# Mutating an antibody Fv against a staphylococcal transcription regulator

The target was a transcription regulator from Staphylococcus.

Target sequence, possibly a single domain: MKNKVSNYRRYIGLTQNQMANNLKISVTAYRNKERGITPFKDSEKVFIKNKLIENGIKDITIDDIFFN

Starting Fv, with VH and VL each numbered sequentially: VH: EVQLVQSGAEVKKPGASVKVSCKASGYTFNDYYMHWVRQAPGQGLEWIGGILPKFGYTFYRRKFQGRVTMTADTSTSTVYMELSSLRSEDTAVYYCARLDGYYFAFGYWGQGTLVTVSS VL: DVQVTQSPSSLSASVGDRVTITCRSSESLLTDEGENDLSWYLHKPGKAPQLLIYEASTRASGVPDRFSGSGSGTDFTLTISSLQPEDFATYYCQQFYGNKFTFGQGTKVEIK

Backbone model:
Amino acid sequence: MKNKVSNYRRYIGLTQNQMANNLKISVTAYRNKERGITPFKDSEKVFIKNKLIENGIKDITIDDIFFN
Amino acid sequence: EVQLVQSGAEVKKPGASVKVSCKASGYTFNDYYMHWVRQAPGQGLEWIGGILPKFGYTFYRRKFQGRVTMTADTSTSTVYMELSSLRSEDTAVYYCARLDGYYFAFGYWGQGTLVTVSS
Amino acid sequence: DVQVTQSPSSLSASVGDRVTITCRSSESLLTDEGENDLSWYLHKPGKAPQLLIYEASTRASGVPDRFSGSGSGTDFTLTISSLQPEDFATYYCQQFYGNKFTFGQGTKVEIK
């Protein structure tokens, strides 16, 4: 489970459980998305980007997180 | 081959500031966090904080909040750590260090910079 | 802050001895992903620290087989199966928890 989404999330101090709660999905559903088994929805990508920006990773983009 | 080369030793008086540099080579500078770790005489290793050069994102250990500033110059692949309001307790060898891939482990280290704070 | 404590603070040993160093974290280091963010380093005076073990049990590239790591959650062990002359050094564990790194206080391994 080593990937950019997981690394950014862990650097801002959030667990998969906390992210799942914020997105209003189960922890299992969130883990599947982070592992690349199921895709993040566009609204979920925007939420994650905004969460990273809120936590100080200013100017980060969806491409930086999900497609790079 | 990843290389981290630090600036030379510094002698400072209490109340001054010091700025240590760490020039990186052998990898894509913007893609990796750079961290700083110090060791005071007779003491263990102490993490200070880190910076992600691409975004200028910094995060510091609470103990150093307000006294430390980390910056990056992507054109020279160099990270700087500035520590202000120096005290004798800040006498230490300061290392820059980079994580080993996506692991939260320091696989690459600079040679160290001795900073001495004395009256 | 999450604390990590090493034991012992120092030990004396001879070449060929089996050496065991423990590290205990105040919080479980077992992540939601099922891995432990606990690393071990060797440090000699005048040299940069050297990564030995990461994720509790994985040897870093180029580290001899005599070094092994074990444990999960809060309790971790570094084992040197047969101490060599180059292994007399100070050893540190390091955890990552939340978004912070913390080193243990160190274990000095000295010649008996």

Every structure and binding effect described here was predicted by computation, and none was measured.

## VH Y57L, Y102K and F104M

This triple mutant was predicted to impair binding relative to the starting Fv, which remained the incumbent. In CDR-H2, VH Y57 had rested against target G56 and I57. In CDR-H3, VH Y102 had covered target K2, K4 and N7, while VH F104 met target N7, R10 and Y11.

The mutant could not be placed reliably on the target, so its contacts were unknown. Losing three rings may have cost packing surface, and the new lysine risked repulsion from the target's two.

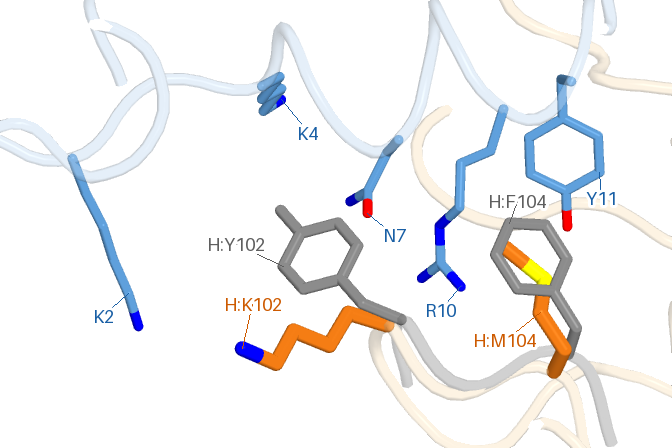
VH Y102K and F104M near target K2, K4, N7, R10 and Y11, with old side chains in gray, new ones in orange and target residues in blue. Dashes in these pictures mark polar contacts in a single prediction; the description keeps to bonds found in a majority of the models.

## VH Y33V and F59M with VL E33D and F96Y

Predicted affinity decreased with these four mutations. VH Y33 and F59 had both leaned on target Y11, and VL F96 on target R10. VL E33, in CDR-L1, had formed a hydrogen bond to target S6 and a salt bridge to R9. No trustworthy complex emerged. Stripping two aromatic neighbors from target Y11 was a plausible cause, though the four effects could not be separated.

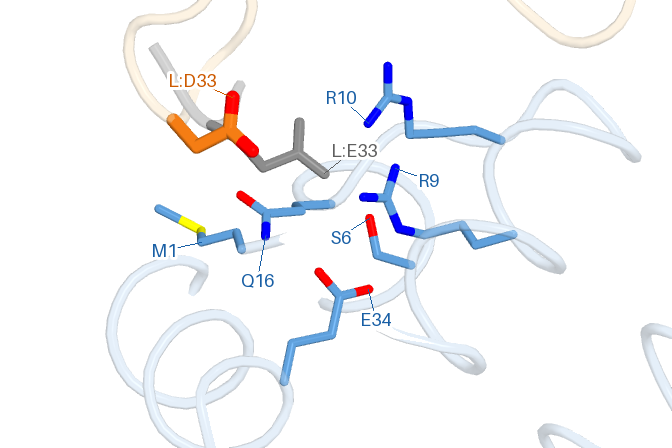
VL E33D, overlaid on the incumbent's pose, with target S6, R9, R10, Q16 and E34.

## VH Y57M and Y103E with VL D32F

The combination was predicted to impair binding severely. VL D32 had hydrogen-bonded to the backbone of target Q16 and N17, which a phenylalanine side chain cannot do. The VH mutations also removed the rings lying against target G56, I57 and K2. Glutamate might have paired with that lysine, but the binding geometry was too uncertain to tell.

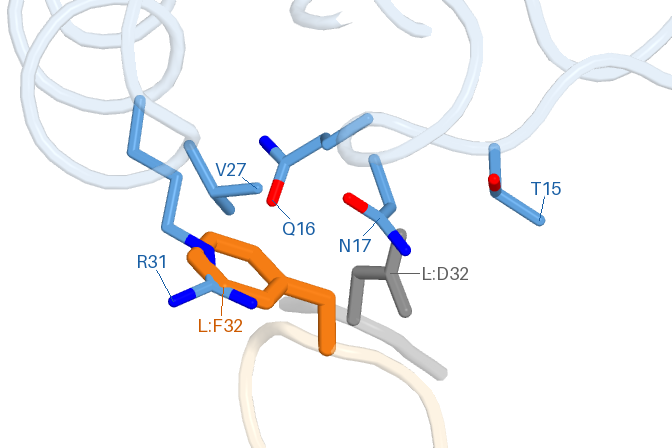
VL D32F, overlaid on the incumbent's pose, with target T15, Q16, N17 and R31.

## VH F104P with VL D32E

A large decrease in predicted affinity followed this pair. Proline removed the VH ring that had spanned target N7, R10 and Y11, and its restricted backbone may have reshaped CDR-H3. VL D32E kept the charge but added a methylene, possibly overshooting the backbone of target Q16 and N17. Without a dependable model, both explanations remained inferences.

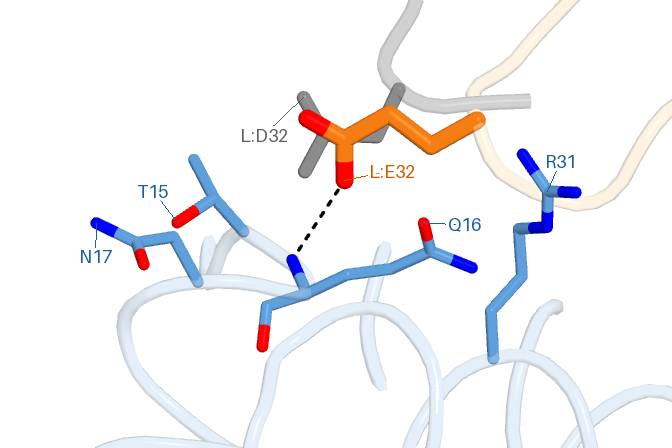
VL D32E beside target T15, Q16, N17 and R31.

## VH Y33F, Y57F and Y102F

These three mutations were predicted to improve binding, and the mutant became the incumbent. Each removed a hydroxyl and kept the ring. VH F33 still touched target Y11, VH F57 stayed on target G56 and I57, and VH F102 still covered target K2, K4 and N7. Its hydrogen bond to N7 survived because it came from the backbone.

The hydroxyls appeared dispensable, and shedding them may have lowered the cost of burying the rings. The contacts alone did not explain the gain: the only change was that VH L99 slipped off target Y11.

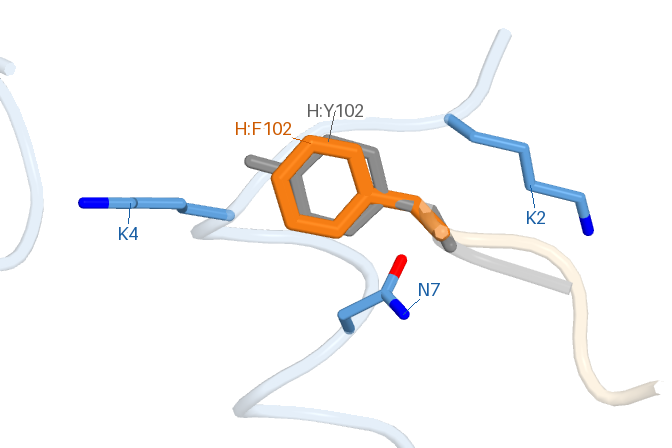
VH Y102F with target K2, K4 and N7.

## VH K54G with VL E33D, N99G and K100L

Predicted affinity increased, and all four mutations were carried forward. VL E33 had paired with target R9. The shorter VL D33 instead formed salt bridges with target K2 and R31 and a hydrogen bond to Q16, although it stayed near the like-charged target E34.

VH K54G gave up a salt bridge to target D64, VL N99G lost its hold on target Y11, and VL position 100 made no lasting contact either way. Elsewhere, VL D32 lost its bond to target N17, but VH D31 and F33 reached target Y8, and VH L52 met target I57. The glycines may have let the loops settle differently, offsetting the losses.

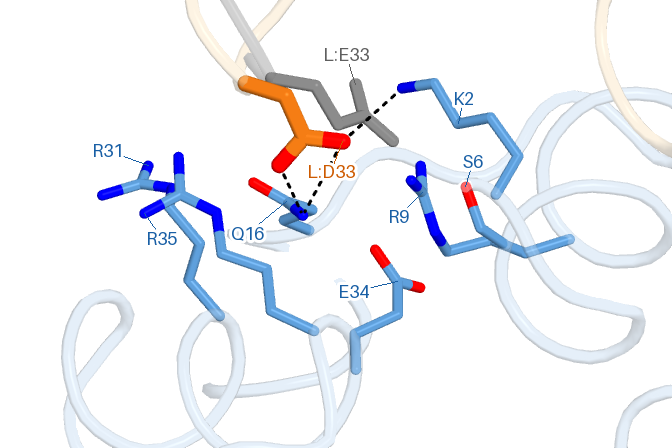
VL E33D among target K2, R9, Q16, R31 and E34.

## VH N30I, F33W, F55Q and L99M

This set sharply decreased predicted affinity and left no credible bound structure. VH F55 had nestled against target I57, D59, I60 and D64, a patch that polar glutamine probably filled poorly. Tryptophan may have been too bulky where VH F33 met target Y8 and Y11. VH L99 had also been back in contact with Y11, whereas VH N30 had only grazed Y8.

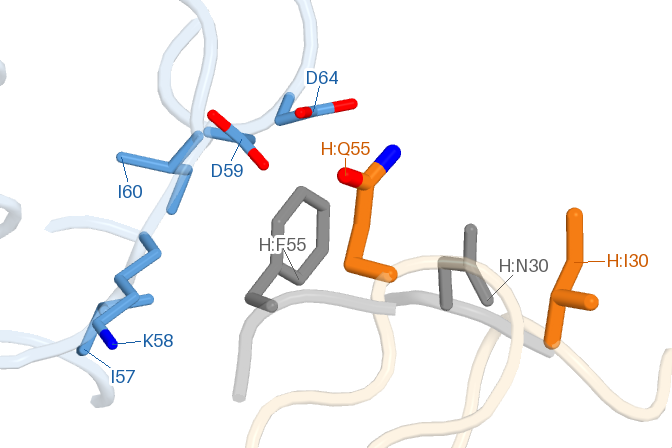
VH F55Q and N30I, shown with target I57, K58, D59, I60 and D64.

## VH G101D with VL G98R

Together, these mutations were predicted to impair binding greatly. Neither glycine, one in CDR-H3 and one in CDR-L3, had touched the target consistently, and the mutant's placement was unresolved, so contacts offered no explanation. Glycine permits tight turns, and charged side chains may have disturbed the loop shapes.

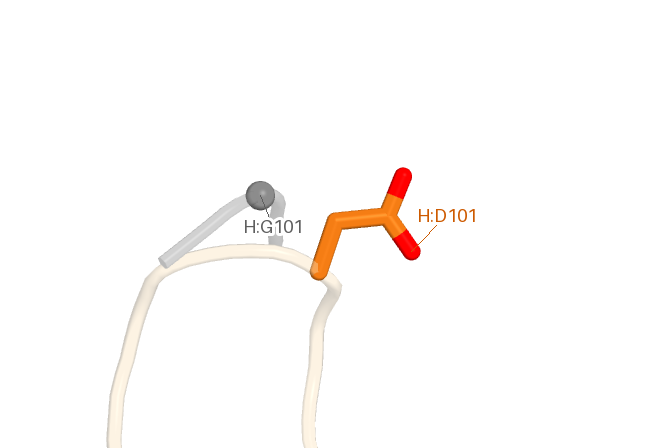
VH G101D, with no target residue near enough to draw.

## VH D31N, F55A and F104R

Predicted affinity fell steeply for this mutant. VH D31 had made a salt bridge with target K4, which neutral asparagine could not preserve. Alanine removed the VH ring beside target I57 and I60, and VH F104R put a positive charge at a position facing target R10. Any of these could have hurt, and no reliable structure was available to distinguish them.

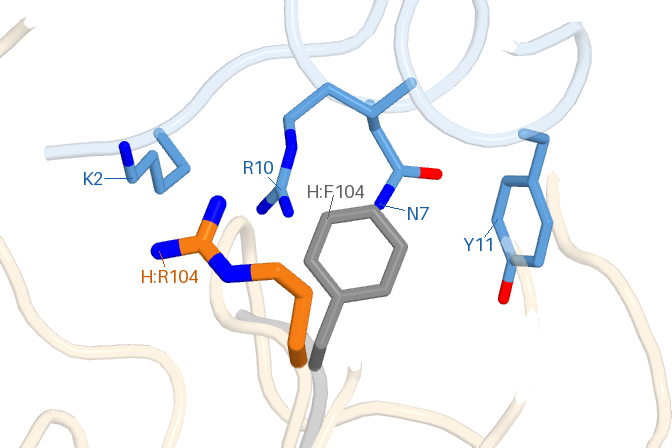
VH F104R, overlaid on the incumbent's pose, with target K2, N7, R10 and Y11.

## VH F55A with VL T31S and F96Y

The trio was predicted to impair binding markedly, and its orientation on the target was uncertain. VL T31 had only brushed target R10, while VL F96 had pressed against it and now carried an extra hydroxyl. The largest chemical change, and so a likely suspect, was the removal of the VH F55 ring from target I57, D59, I60 and D64.

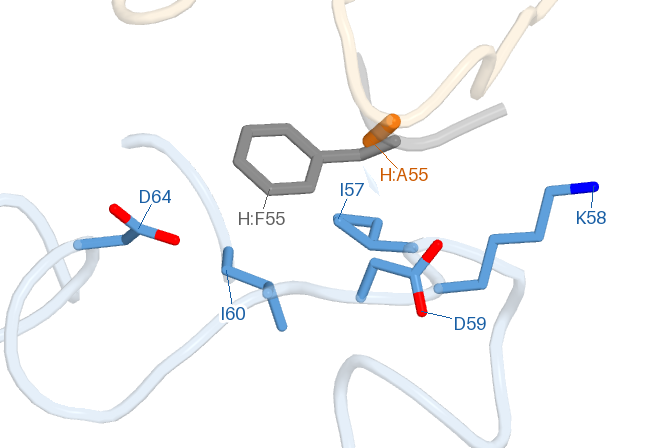
VH F55A with target I57, K58, D59, I60 and D64.

## VH F29S and L99E

This pair increased predicted affinity and became the incumbent. VH L99 had offered target Y11 only nonpolar contact. VH E99 kept that contact and added hydrogen bonds to target N7 and Y11, whose amide and hydroxyl groups are natural partners for a carboxylate. VL F96 and F101 also closed in on target Y11, and VL D33 gained a salt bridge to target R9.

VH position 29 had no persistent contact before or after. The glutamate was therefore the likelier contributor, although serine could have acted through the shape of CDR-H1.

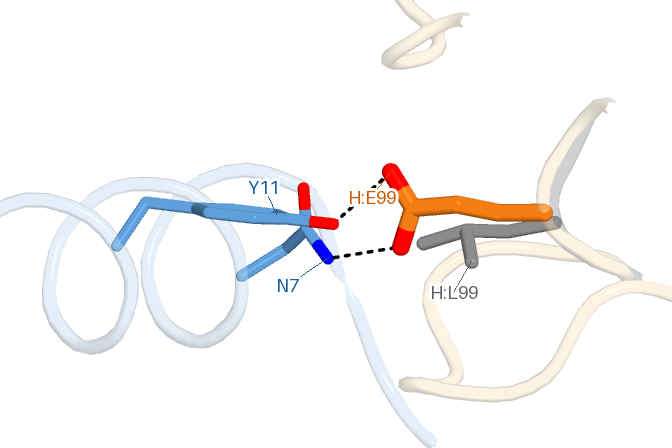
VH L99E next to target N7 and Y11.

## VH F33G and L52V with VL F101R

These mutations brought a large decrease in predicted affinity. VH F33 had touched target Y8 and Y11, VH L52 had spanned target Y8 and I57, and VL F101 had flanked target Y11. The mutant yielded no convincing complex. Shrinking two side chains and charging the third probably dismantled the nonpolar surroundings of both tyrosines.

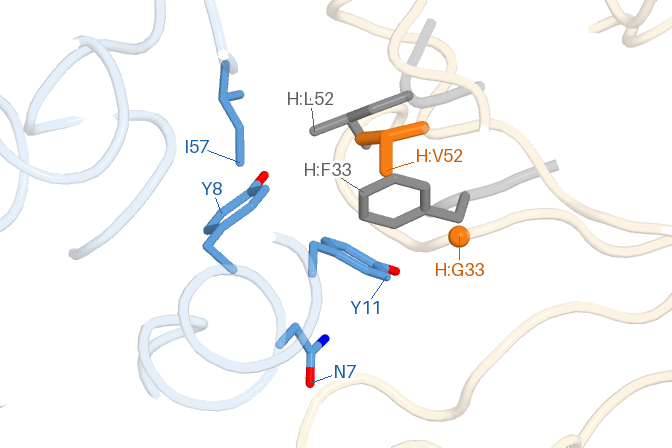
VH F33G and L52V with target N7, Y8, Y11 and I57.

## VH F55A with VL D33E

The double mutant was predicted to impair binding. VH A55 only skimmed target I57 and D59, losing the ring's contacts with I60 and D64. Nearby, VH L52 came away from target I57 and VH F57 from target I12, suggesting that the ring had supported its neighbors. VL E33 kept the salt bridge to target R9 but lost the one to K2, so both mutations may have contributed.

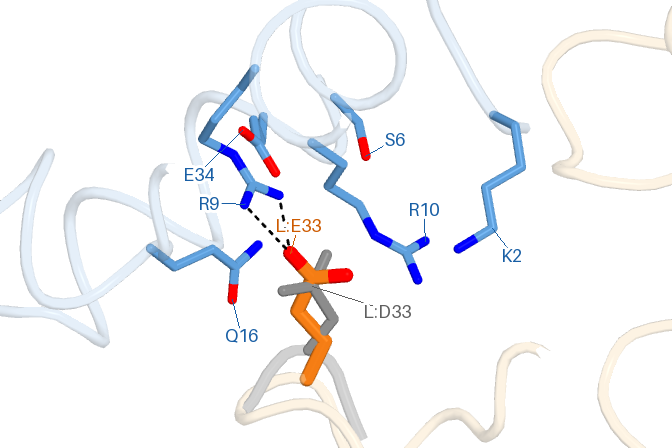
VL D33E among target K2, R9, Q16 and E34.

## VH L52F, F57L and F104Q

Predicted affinity decreased greatly, and no binding mode could be assigned with confidence. VH F57 had by now spread across target Y11, I12, G56 and I57, a reach that leucine was unlikely to match. Phenylalanine at VH 52 may have crowded target Y8 and I57, while glutamine at VH 104 lacked the flat face that had met target N7, R10 and Y11.

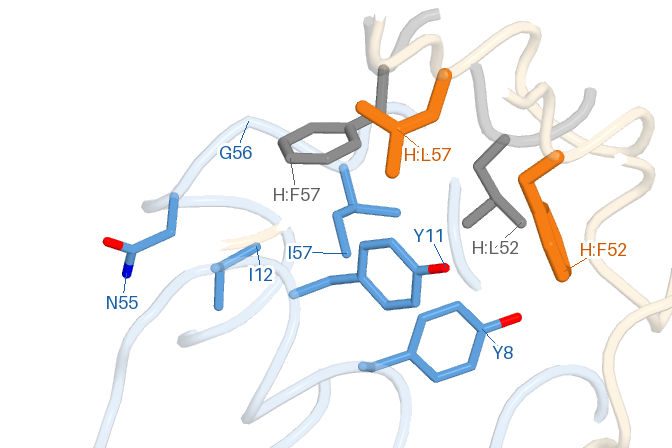
VH F57L and L52F with target Y8, Y11, I12, G56 and I57.

## VH F55Y and Y103D with VL F96H

This mutant was predicted to impair binding heavily. All three mutations made a packing residue more polar: VH F55 by target I57 and I60, VH Y103 along target K2, and VL F96 against target Y11. Burying polar groups without well-placed partners is costly, which may explain the result, though the modelled complex was too doubtful to confirm it.

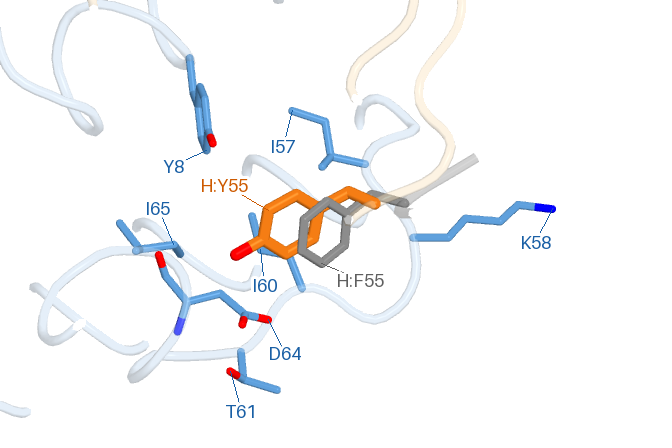
VH F55Y, overlaid on the incumbent's pose, with target Y8, I57, K58, I60 and D64.

## VH F55G and F104Y with VL E55R

A steep drop in predicted affinity accompanied these mutations. VH G55 kept the backbone hydrogen bond to target K58 but lost all of the ring's packing. VH Y104 held its contacts and added hydrogen bonds to target N7. VL E55R exchanged a glancing contact with target K2 for one with N7, bringing positive charge toward a basic surface.

VH D31 lost its packing against target K4 and its bond to Y8, and approached the acidic target D64. VH H35 lost its hydrogen bond to target Y11. The gains, including a salt bridge from VL D32 to target R9, apparently could not compensate.

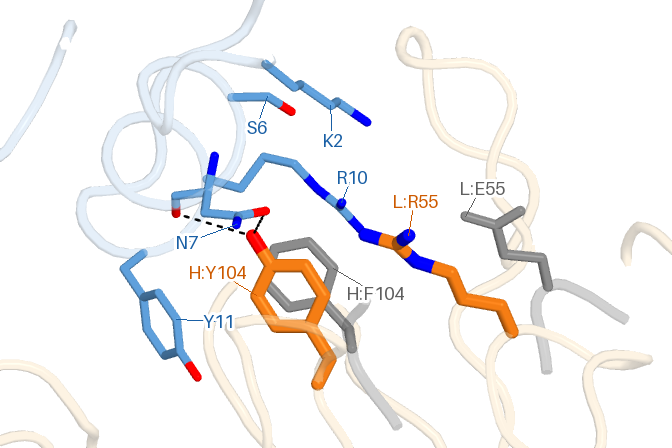
VH F104Y and VL E55R with target K2, S6, N7, R10 and Y11.

## VH E99L with VL T31Q

The two mutations were predicted to impair binding strongly, so the incumbent stood. VH L99 still touched target Y11 but could not hydrogen-bond to it or to N7. VL Q31 gained a hydrogen bond and packing with target R10, yet three other links disappeared: VH D31 to target Y8, VH F57 to target I12, and VL D33 to target R9. The result supported a role for VH E99, although the accompanying VL mutation prevented a clean test.

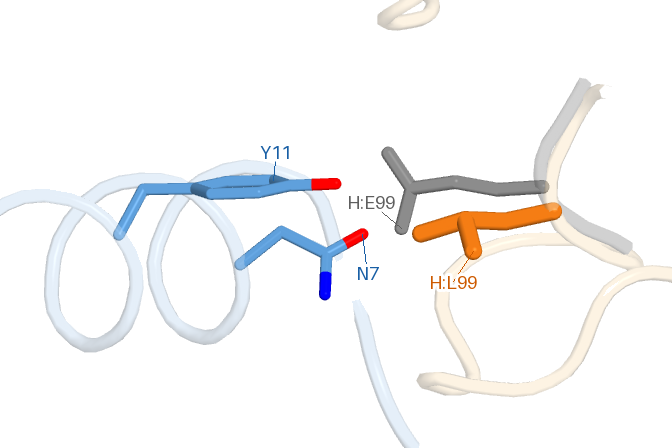
VH E99L beside target N7 and Y11.

## The resulting Fv

The best design overall carried VH F29S, Y33F, K54G, Y57F, L99E and Y102F, together with VL E33D, N99G and K100L. Its predicted affinity was far higher than that of the starting Fv, and its interface was modelled with moderate confidence.

Final sequences: VH: EVQLVQSGAEVKKPGASVKVSCKASGYTSNDYFMHWVRQAPGQGLEWIGGILPGFGFTFYRRKFQGRVTMTADTSTSTVYMELSSLRSEDTAVYYCAREDGFYFAFGYWGQGTLVTVSS VL: DVQVTQSPSSLSASVGDRVTITCRSSESLLTDDGENDLSWYLHKPGKAPQLLIYEASTRASGVPDRFSGSGSGTDFTLTISSLQPEDFATYYCQQFYGGLFTFGQGTKVEIK

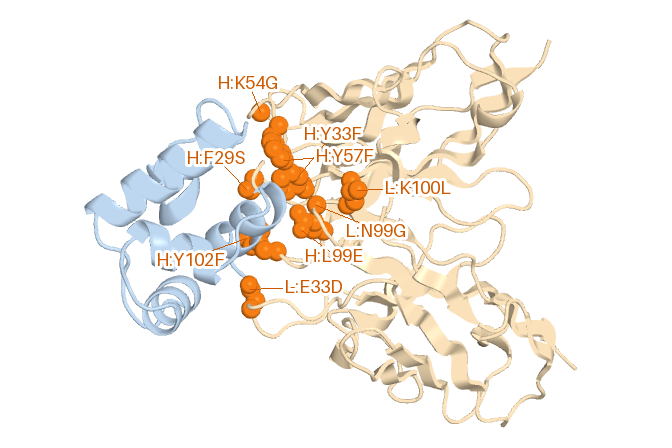
The whole final complex, with the target in pale blue, the Fv in pale orange and side chains that differ from the start as orange spheres.

## What this target wanted from a binder

The predictions favored an aromatic enclosure for target Y11, built from VH F33, F57, F59 and F104 and VL F96 and F101, with VH H35 and E99 supplying hydrogen bonds. Next to it, they favored nonpolar bulk against target I57, from VH L52, F55 and F57. Phenylalanine was preferred to tyrosine at VH 33, 57 and 102 when the three were changed together.

The target's basic residues were best met by a mix of acids and rings. VH D31 paired with target K4, and VL D33, E35 and D37 shared target K2, R9 and R10, while VH F102 and Y103 lay along K2. VL D32 held the backbone at target Q16 and N17.

Every mutant that replaced VH F55, Y103 or F104, or VL D32 or F96, had lower predicted affinity, as did the one that put charges at VH G101 and VL G98. Because mutations always came in groups, these were patterns rather than verdicts on single residues. Overall, the predictions favored keeping the packing rings and placing acids where the target offered a positive charge or a hydrogen-bond donor.